# Shaping a minibinder against an HK97 gp10 family phage protein

We start with a 94-residue, mostly helical minibinder that lays its first and third helices against our target, an HK97 gp10 family phage protein from Sphingomonadaceae.

Target: MSLLSSLNLVQSNAADMRTRGISTMRQKLIDRISDQIALVEAMASGQAFQRVKFRRVRDEASDEVTETPVRTRVRPWWLQDKDGTILVWIKYGNQTLELAKGKTAIRVKTMQELTKTFETVREAVRAGEFDTHITNAVGTFKARFGK

Starting binder: GEEEKNEKIISLAEELMEVVESELSQEEKKKAIEKIKNKLHKMSREAKEEFLLYLFENFDDGEYAGIDKIVKEAGVKLEYDKDGNLKKIELIVQ

Backbone model:
Amino acid sequence: MSLLSSLNLVQSNAADMRTRGISTMRQKLIDRISDQIALVEAMASGQAFQRVKFRRVRDEASDEVTETPVRTRVRPWWLQDKDGTILVWIKYGNQTLELAKGKTAIRVKTMQELTKTFETVREAVRAGEFDTHITNAVGTFKARFGK
Amino acid sequence: GEEEKNEKIISLAEELMEVVESELSQEEKKKAIEKIKNKLHKMSREAKEEFLLYLFENFDDGEYAGIDKIVKEAGVKLEYDKDGNLKKIELIVQ
Repeated sequence: MSLLSSLNLVQSNAADMRTRGISTMRQKLIDRISDQIALVEAMASGQAFQRVKFRRVRDEASDEVTETPVRTRVRPWWLQDKDGTILVWIKYGNQTLELAKGKTAIRVKTMQELTKTFETVREAVRAGEFDTHITNAVGTFKARFGK
Repeated sequence: GEEEKNEKIISLAEELMEVVESELSQEEKKKAIEKIKNKLHKMSREAKEEFLLYLFENFDDGEYAGIDKIVKEAGVKLEYDKDGNLKKIELIVQ
């Protein structure tokens, strides 16, 4: 039994992601929110959290493909205000999403509320409430390439 | 095929993200970025655009993380037309 069998390995590539449209983009946001929940939990137990992926690398000399683990830091989507209140932002990739007209932040009081907030947002994403936010963020970036 | 080309793009983008976030020395980062730039330079315009979109969607660098920082460290020059559309992607030789 290899170490890889203990991981959630998935088949995916850029073409599959692009051809599947909004469902793929929703899943990406869901996964990043799940990373935030895991980060909150790790911090509560005094532990670090990193997202682990495997990257396929083709060796130039041998033309063989190897899989190398890649660990990415997961940075918090929240900051604590001066009065102890936590402000939370939801991001798609590198874009902070506008959750309501003129409003980007969610205010919560405790780290326990933070977990519940991320769970609520994740369910809203599953329900499609973020579809327009996602497509706007991607579309604006893609528009920089010209079509 | 097309699946293998996309895997190369994703792998290259993830390699760049790893280098940027690493504790490598400045010299080591420059060497790693140069290798990435050489590979990216050989790609089609469409592949370079996919590389940039992947970085945009997947590089979680906090509130100061911007695609421009990633692009600059990858040595890619972007030119836009008067309407803001991307006109040209070019690698910058250092």

On the binder's first helix, Glu14, Glu18 and Glu21 form salt bridges with the target's Lys53, Arg55 and Arg75. On its third, Leu52, Leu53 and Phe56 gather around the target's Phe141, while Glu57 hydrogen-bonds to the target's Tyr92. Every structure and outcome here is computed, and none has been tested at the bench.

## Mutant 1

We change the binder's alanine 65 to leucine and asparagine 85 to glutamate. Neither has a steady target partner. Predicted affinity is about the same, so the starting design remains the running best. Leu65 stays out of contact, and Glu85 only grazes the target's Asn94.

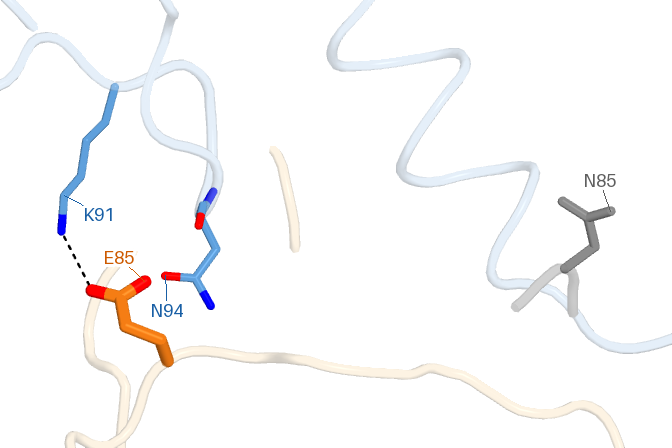
Asparagine 85 (gray, old) to glutamate (orange, new), with target Lys91 and Asn94 in blue. These views use one predicted model apiece and draw its polar contacts as dashes; the text counts only contacts that most of the models share.

## Mutant 2

Next come glutamate 50 to glutamine and isoleucine 67 to tyrosine, both without steady target contacts. The mutant is predicted to bind worse. It cannot be placed confidently on the target, and the old contacts offer no explanation.

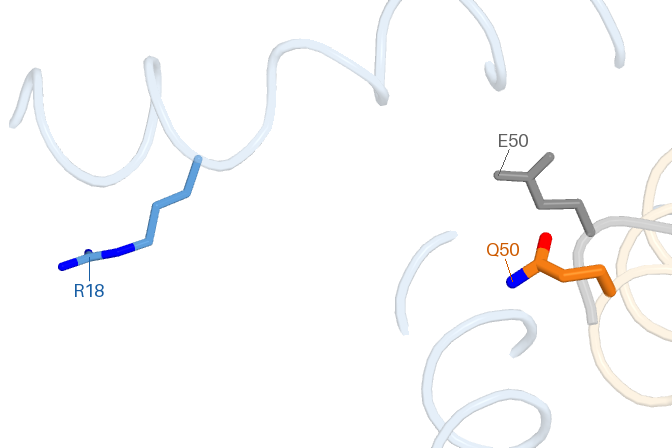
Glutamate 50 to glutamine, with target Arg18.

## Mutant 3

Now take methionine 17 to isoleucine, tyrosine 64 to tryptophan, valine 71 to leucine and lysine 88 to arginine. None consistently touches the target. Predicted affinity rises, and this becomes the running best. Ile17 rests against the target's Arg55 and Trp64 against its Asn94, while Arg88 brushes its Arg144 and Gly146. Leu71 has no partner. The added packing may help, but we cannot credit any single change.

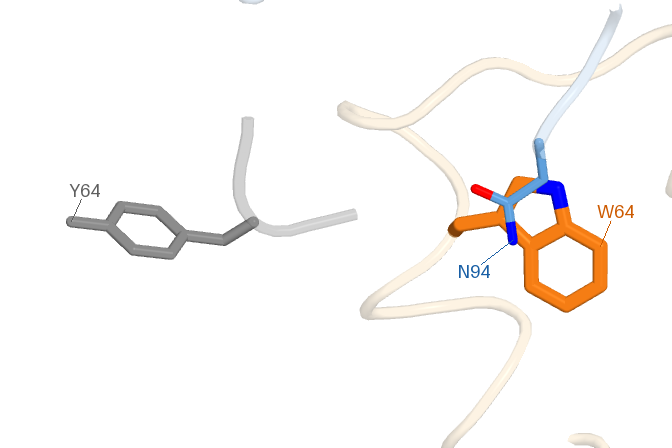
Tyrosine 64 to tryptophan, with target Asn94.

## Mutant 4

We change glutamate 2 to lysine and phenylalanine 56 to glutamine. Glu2 grazes the target's Ala15, and Phe56 nestles among its Tyr92, Asn94, Gln95 and Phe141. The calculation strongly disfavors this pair. No reliable complex emerges, plausibly because a polar amide is a poor substitute for a ring among aromatic neighbors.

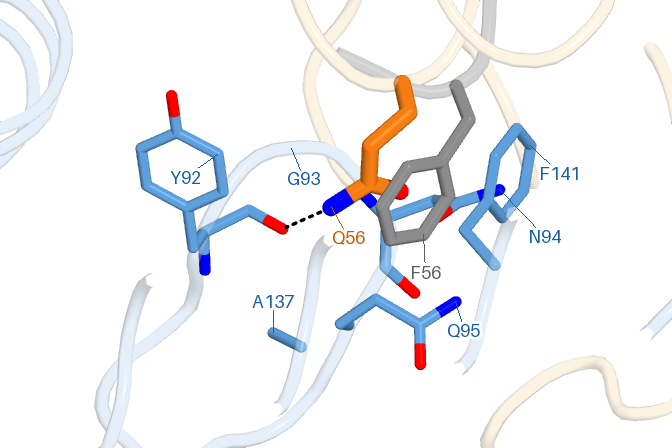
Phenylalanine 56 to glutamine, with target Tyr92, Asn94, Gln95 and Phe141.

## Mutant 5

Consider asparagine 58 to serine and isoleucine 89 to methionine. Asn58 hydrogen-bonds to the target's Lys28. Ile89 lies against the target's Phe141, Arg144 and Phe145, pairing backbones with its Arg144 and Gly146. By the model, this mutant is less likely to bind. Its placement is uncertain; serine may be too short, or flexible methionine may fit less snugly.

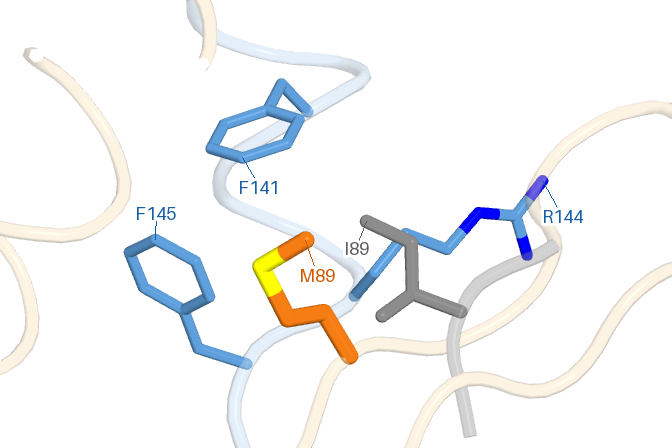
Isoleucine 89 to methionine, with target Phe141, Arg144 and Phe145.

## Mutant 6

Here we have leucine 53 to glutamate and leucine 71 to proline. Leu53 touches the target's Arg20 and Phe141; Leu71 has no steady partner. Predicted affinity falls sharply, with no dependable binding arrangement. Charge beside an aromatic ring could be costly, and proline could break the binder's fourth helix.

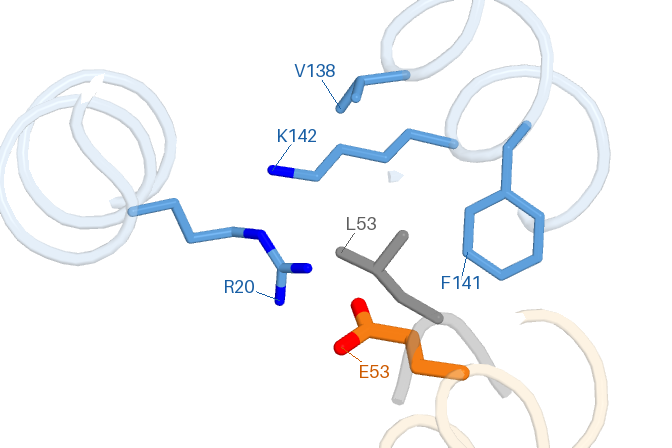
Leucine 53 to glutamate, with target Arg20 and Phe141.

## Mutant 7

We change glutamate 3 to aspartate and glutamate 57 to alanine. Glu3 skims the target's Arg18, while Glu57 pairs with its Arg20 and hydrogen-bonds to its Tyr92. The mutant is predicted to bind worse. Asp3 loses contact, and Ala57 only grazes the target's Lys28 and Tyr92. The missing carboxylate at 57 is the likely cost.

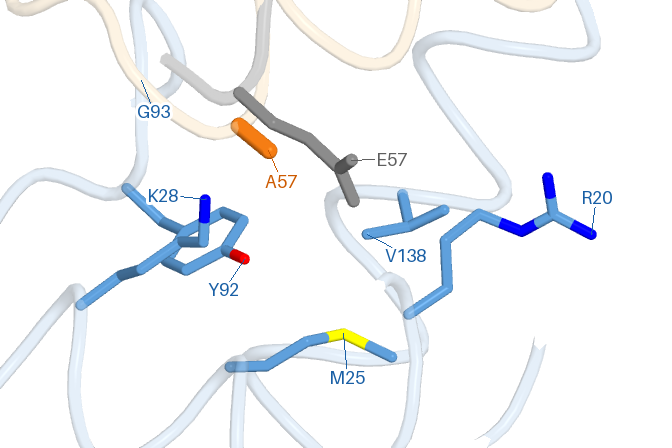
Glutamate 57 to alanine, with target Arg20, Lys28 and Tyr92.

## Mutant 8

Next are glutamate 21 to arginine and glutamate 49 to glutamine. Glu21 now bridges to the target's Arg55, and Glu49 leans on its Phe145. Predicted affinity is essentially level, so we keep the running best. Gln49 preserves the packing. Arg21 hydrogen-bonds to the target's Thr72 but approaches its positive Arg51, and nearby salt bridges rearrange. Gains and losses may cancel.

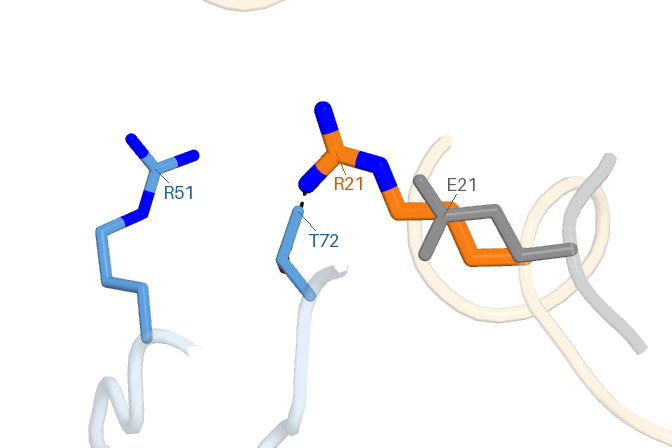
Glutamate 21 to arginine, with target Arg51 and Thr72.

## Mutant 9

Now try glutamate 49 to asparagine and asparagine 58 to arginine, whose target partners are Phe145 and Lys28 respectively. By the model, binding is far less likely. There is no trustworthy complex to inspect, but arginine might repel that lysine, and the shorter Asn49 might lose packing.

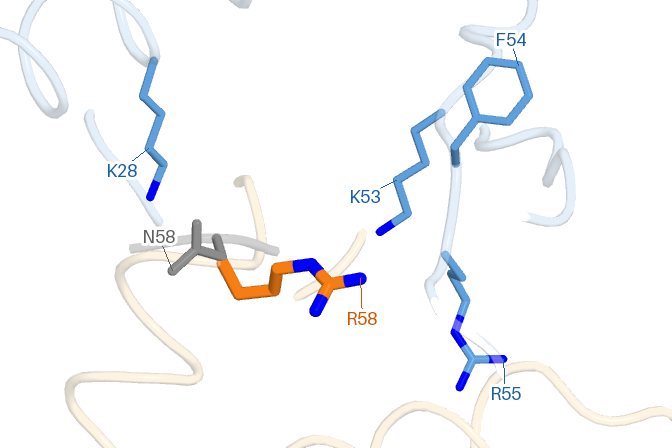
Asparagine 58 to arginine, with target Lys28, Lys53 and Arg55.

## Mutant 10

We change glutamate 7 to lysine and phenylalanine 56 to isoleucine. Glu7 pairs with the target's Arg56, and Phe56 occupies the pocket by its Tyr92 and Phe141. Predicted affinity falls. Lys7 finds no partner, while Ile56 keeps the target's Asn94 and Phe141 but misses Tyr92 and Gln95. Either the reversed charge or the smaller side chain could be responsible.

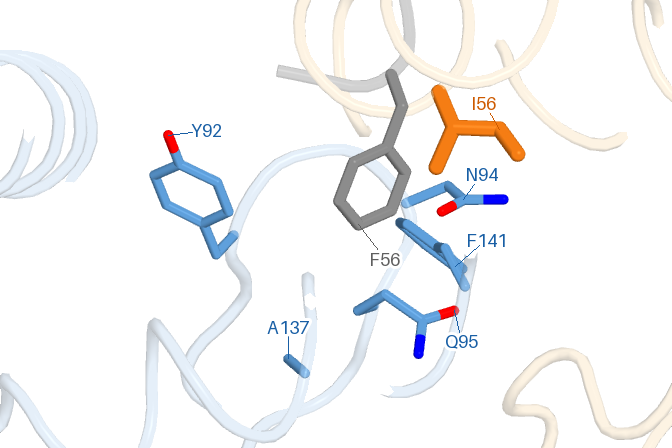
Phenylalanine 56 to isoleucine, with target Tyr92, Asn94, Gln95 and Phe141.

## Mutant 11

Take serine 11 to glutamate and glutamate 18 to phenylalanine. Neither currently has a steady target contact. The calculation favors this mutant, our new running best. Glu11 forms a salt bridge with the target's Arg58, and Phe18 covers its Arg55 and Val70, although the binder's Glu14 and Ile17 let go of Arg55. Both changes plausibly suit these target strands, which mix positive charges with nonpolar surface.

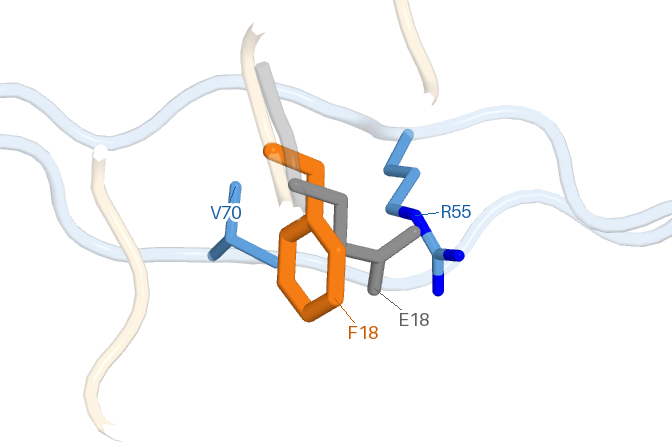
Glutamate 18 to phenylalanine, with target Arg55 and Val70.

## Mutant 12

Here come aspartate 60 to serine and isoleucine 89 to valine. Asp60 pairs with the target's Arg51, and Ile89 sits against its Phe141, Arg144 and Phe145. The mutant is predicted to bind worse. Ser60 trades the salt bridge for contact with the target's Gly93. Val89 retains backbone pairing but, like the binder's Leu53, loses the target's Phe141. Either loss may matter.

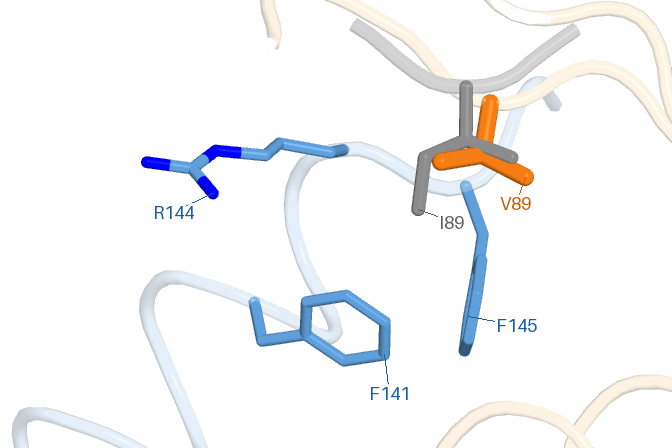
Isoleucine 89 to valine, with target Phe141, Arg144 and Phe145.

## Mutant 13

We change glutamate 3 to lysine and leucine 53 to glutamate. Glu3 bridges to the target's Arg18, and Leu53 touches its Arg20, Val138 and Phe141. Predicted affinity falls steeply. Lys3 loses contact, while Glu53 still meets the target's Phe141 and pairs with its Lys142. That new bridge apparently cannot repay the lost one and the cost of putting charge in a greasy patch.

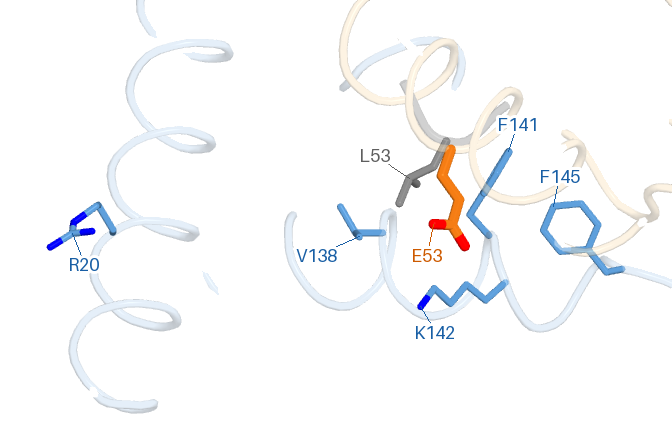
Leucine 53 to glutamate, with target Val138, Phe141 and Lys142.

## Mutant 14

Consider glutamate 2 to serine and glutamate 57 to aspartate. Glu2 has no steady partner, whereas Glu57 bridges to the target's Arg20 and Lys28 and hydrogen-bonds to its Tyr92. The mutant is predicted to bind far worse. Ser2 remains free, and Asp57 makes only a backbone hydrogen bond with that lysine. The binder's Phe18 also shifts partners. With the charge at 57 preserved, reach seems to be what matters.

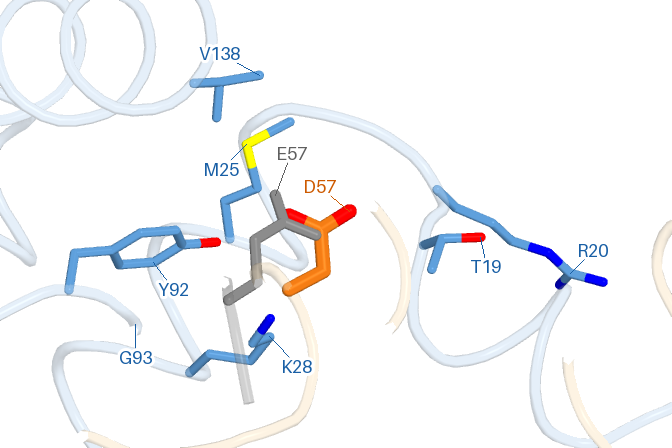
Glutamate 57 to aspartate, with target Arg20, Lys28 and Tyr92.

## Mutant 15

Next are serine 22 to glutamate and lysine 39 to methionine, neither in steady contact with the target. The calculation disfavors them. Met39 has no partner, and Glu22 brushes the target's Val70. The binder's Phe18 leaves that valine and Asp60 loses its salt bridge, so the cost may be indirect.

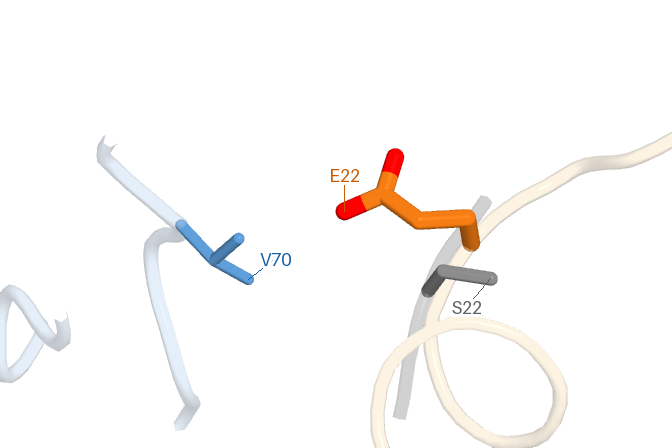
Serine 22 to glutamate, with target Val70.

## Mutant 16

We change phenylalanine 18 to glutamate and isoleucine 89 to proline. Phe18 covers the target's Arg55 and Val70; Ile89 meets its Phe141 and Phe145 and pairs backbones with its Arg144. By the model, this mutant is much less likely to bind, and it finds no convincing placement. Proline lacks the backbone hydrogen used in strand pairing, which may compound the loss of the ring.

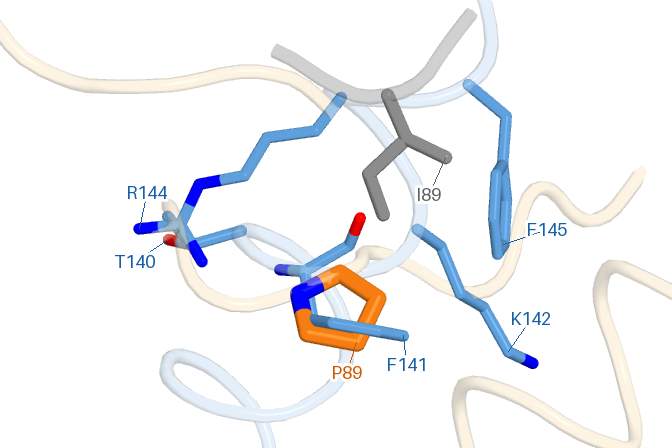
Isoleucine 89 to proline, overlaid on the earlier pose, with target Phe141, Arg144 and Phe145.

## Mutant 17

Now take serine 22 to glutamate and phenylalanine 59 to tyrosine. Ser22 has no steady partner, and Phe59 grazes the target's Asn94. Predicted affinity rises, giving a new running best. Tyr59 keeps that light touch, and Glu22 skims the target's Val70 and Arg71, which explains little. The binder's Lys39, replaced in mutant 15, gains a salt bridge to the target's Glu60 that may help, though other contacts loosen.

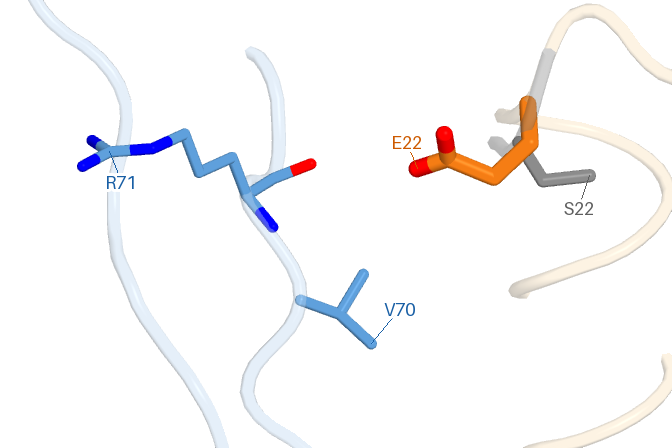
Serine 22 to glutamate, with target Val70 and Arg71.

## Mutant 18

We change phenylalanine 18 to glutamate, phenylalanine 56 to isoleucine, glutamate 63 to aspartate and leucine 86 to isoleucine. Phe18 covers the target's Arg55 and Val70, Phe56 fills its aromatic pocket, Glu63 pairs with its Arg75, and Leu86 touches its Phe141 and Arg144. The mutant is predicted to bind worse. Glu18 bridges to Arg55 but loses Val70, Ile56 packs only against Phe141, Asp63 scarcely reaches Arg75, and Ile86 shifts toward the target's Asn94. Lost packing probably outweighs the new polar contacts.

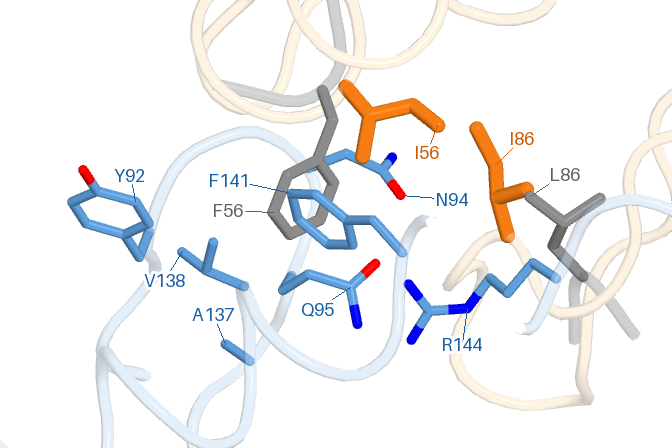
Phenylalanine 56 and leucine 86, each to isoleucine, with target Tyr92, Asn94, Phe141 and Arg144.

## What this target wants

Mutant 17 is the best design overall. It carries the changes of mutants 3 and 11 along with its own, and is predicted to bind far better than the start, with a confidently modelled interface.

Final binder: GEEEKNEKIIELAEELIFVVEEELSQEEKKKAIEKIKNKLHKMSREAKEEFLLYLFENYDDGEWAGIDKILKEAGVKLEYDKDGNLKRIELIVQ

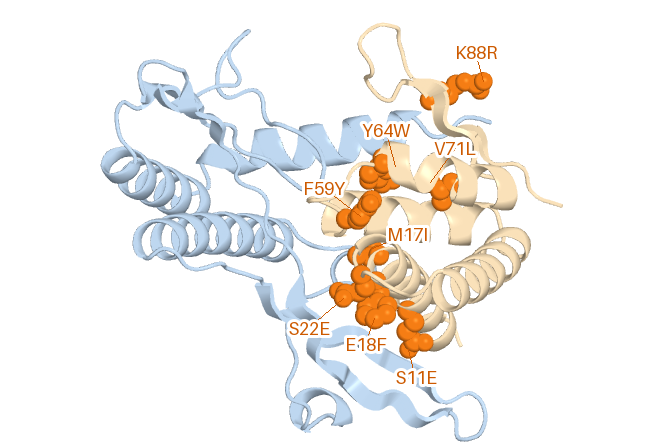
The final complex, with the target pale blue, the binder pale orange and changed side chains as orange spheres.

The predictions favor a hydrophobic center, with the binder's Leu52, Leu53, Phe56, Trp64, Leu86 and Ile89 surrounding the target's Phe141. They prefer an aromatic ring at 56, and isoleucine at 89, where the backbone pairs with the target's Arg144 and Gly146. Position 57 seems to need glutamate's length to hydrogen-bond to the target's Tyr92.

Around that center, they favor complementary charges: binder Glu7 and Glu11 facing target Arg56 and Arg58, binder Asp61 and Glu63 facing target Arg75, and binder Lys35 and Lys39 facing target Glu60. A ring at binder position 18 suits the target's Arg55 and Val70.

Because the changes came in groups, each preference is an inference. Still, the predictions favor binders that avoid charge at 53, smaller side chains at 56 and 57, and proline in the fourth helix or the pairing strand.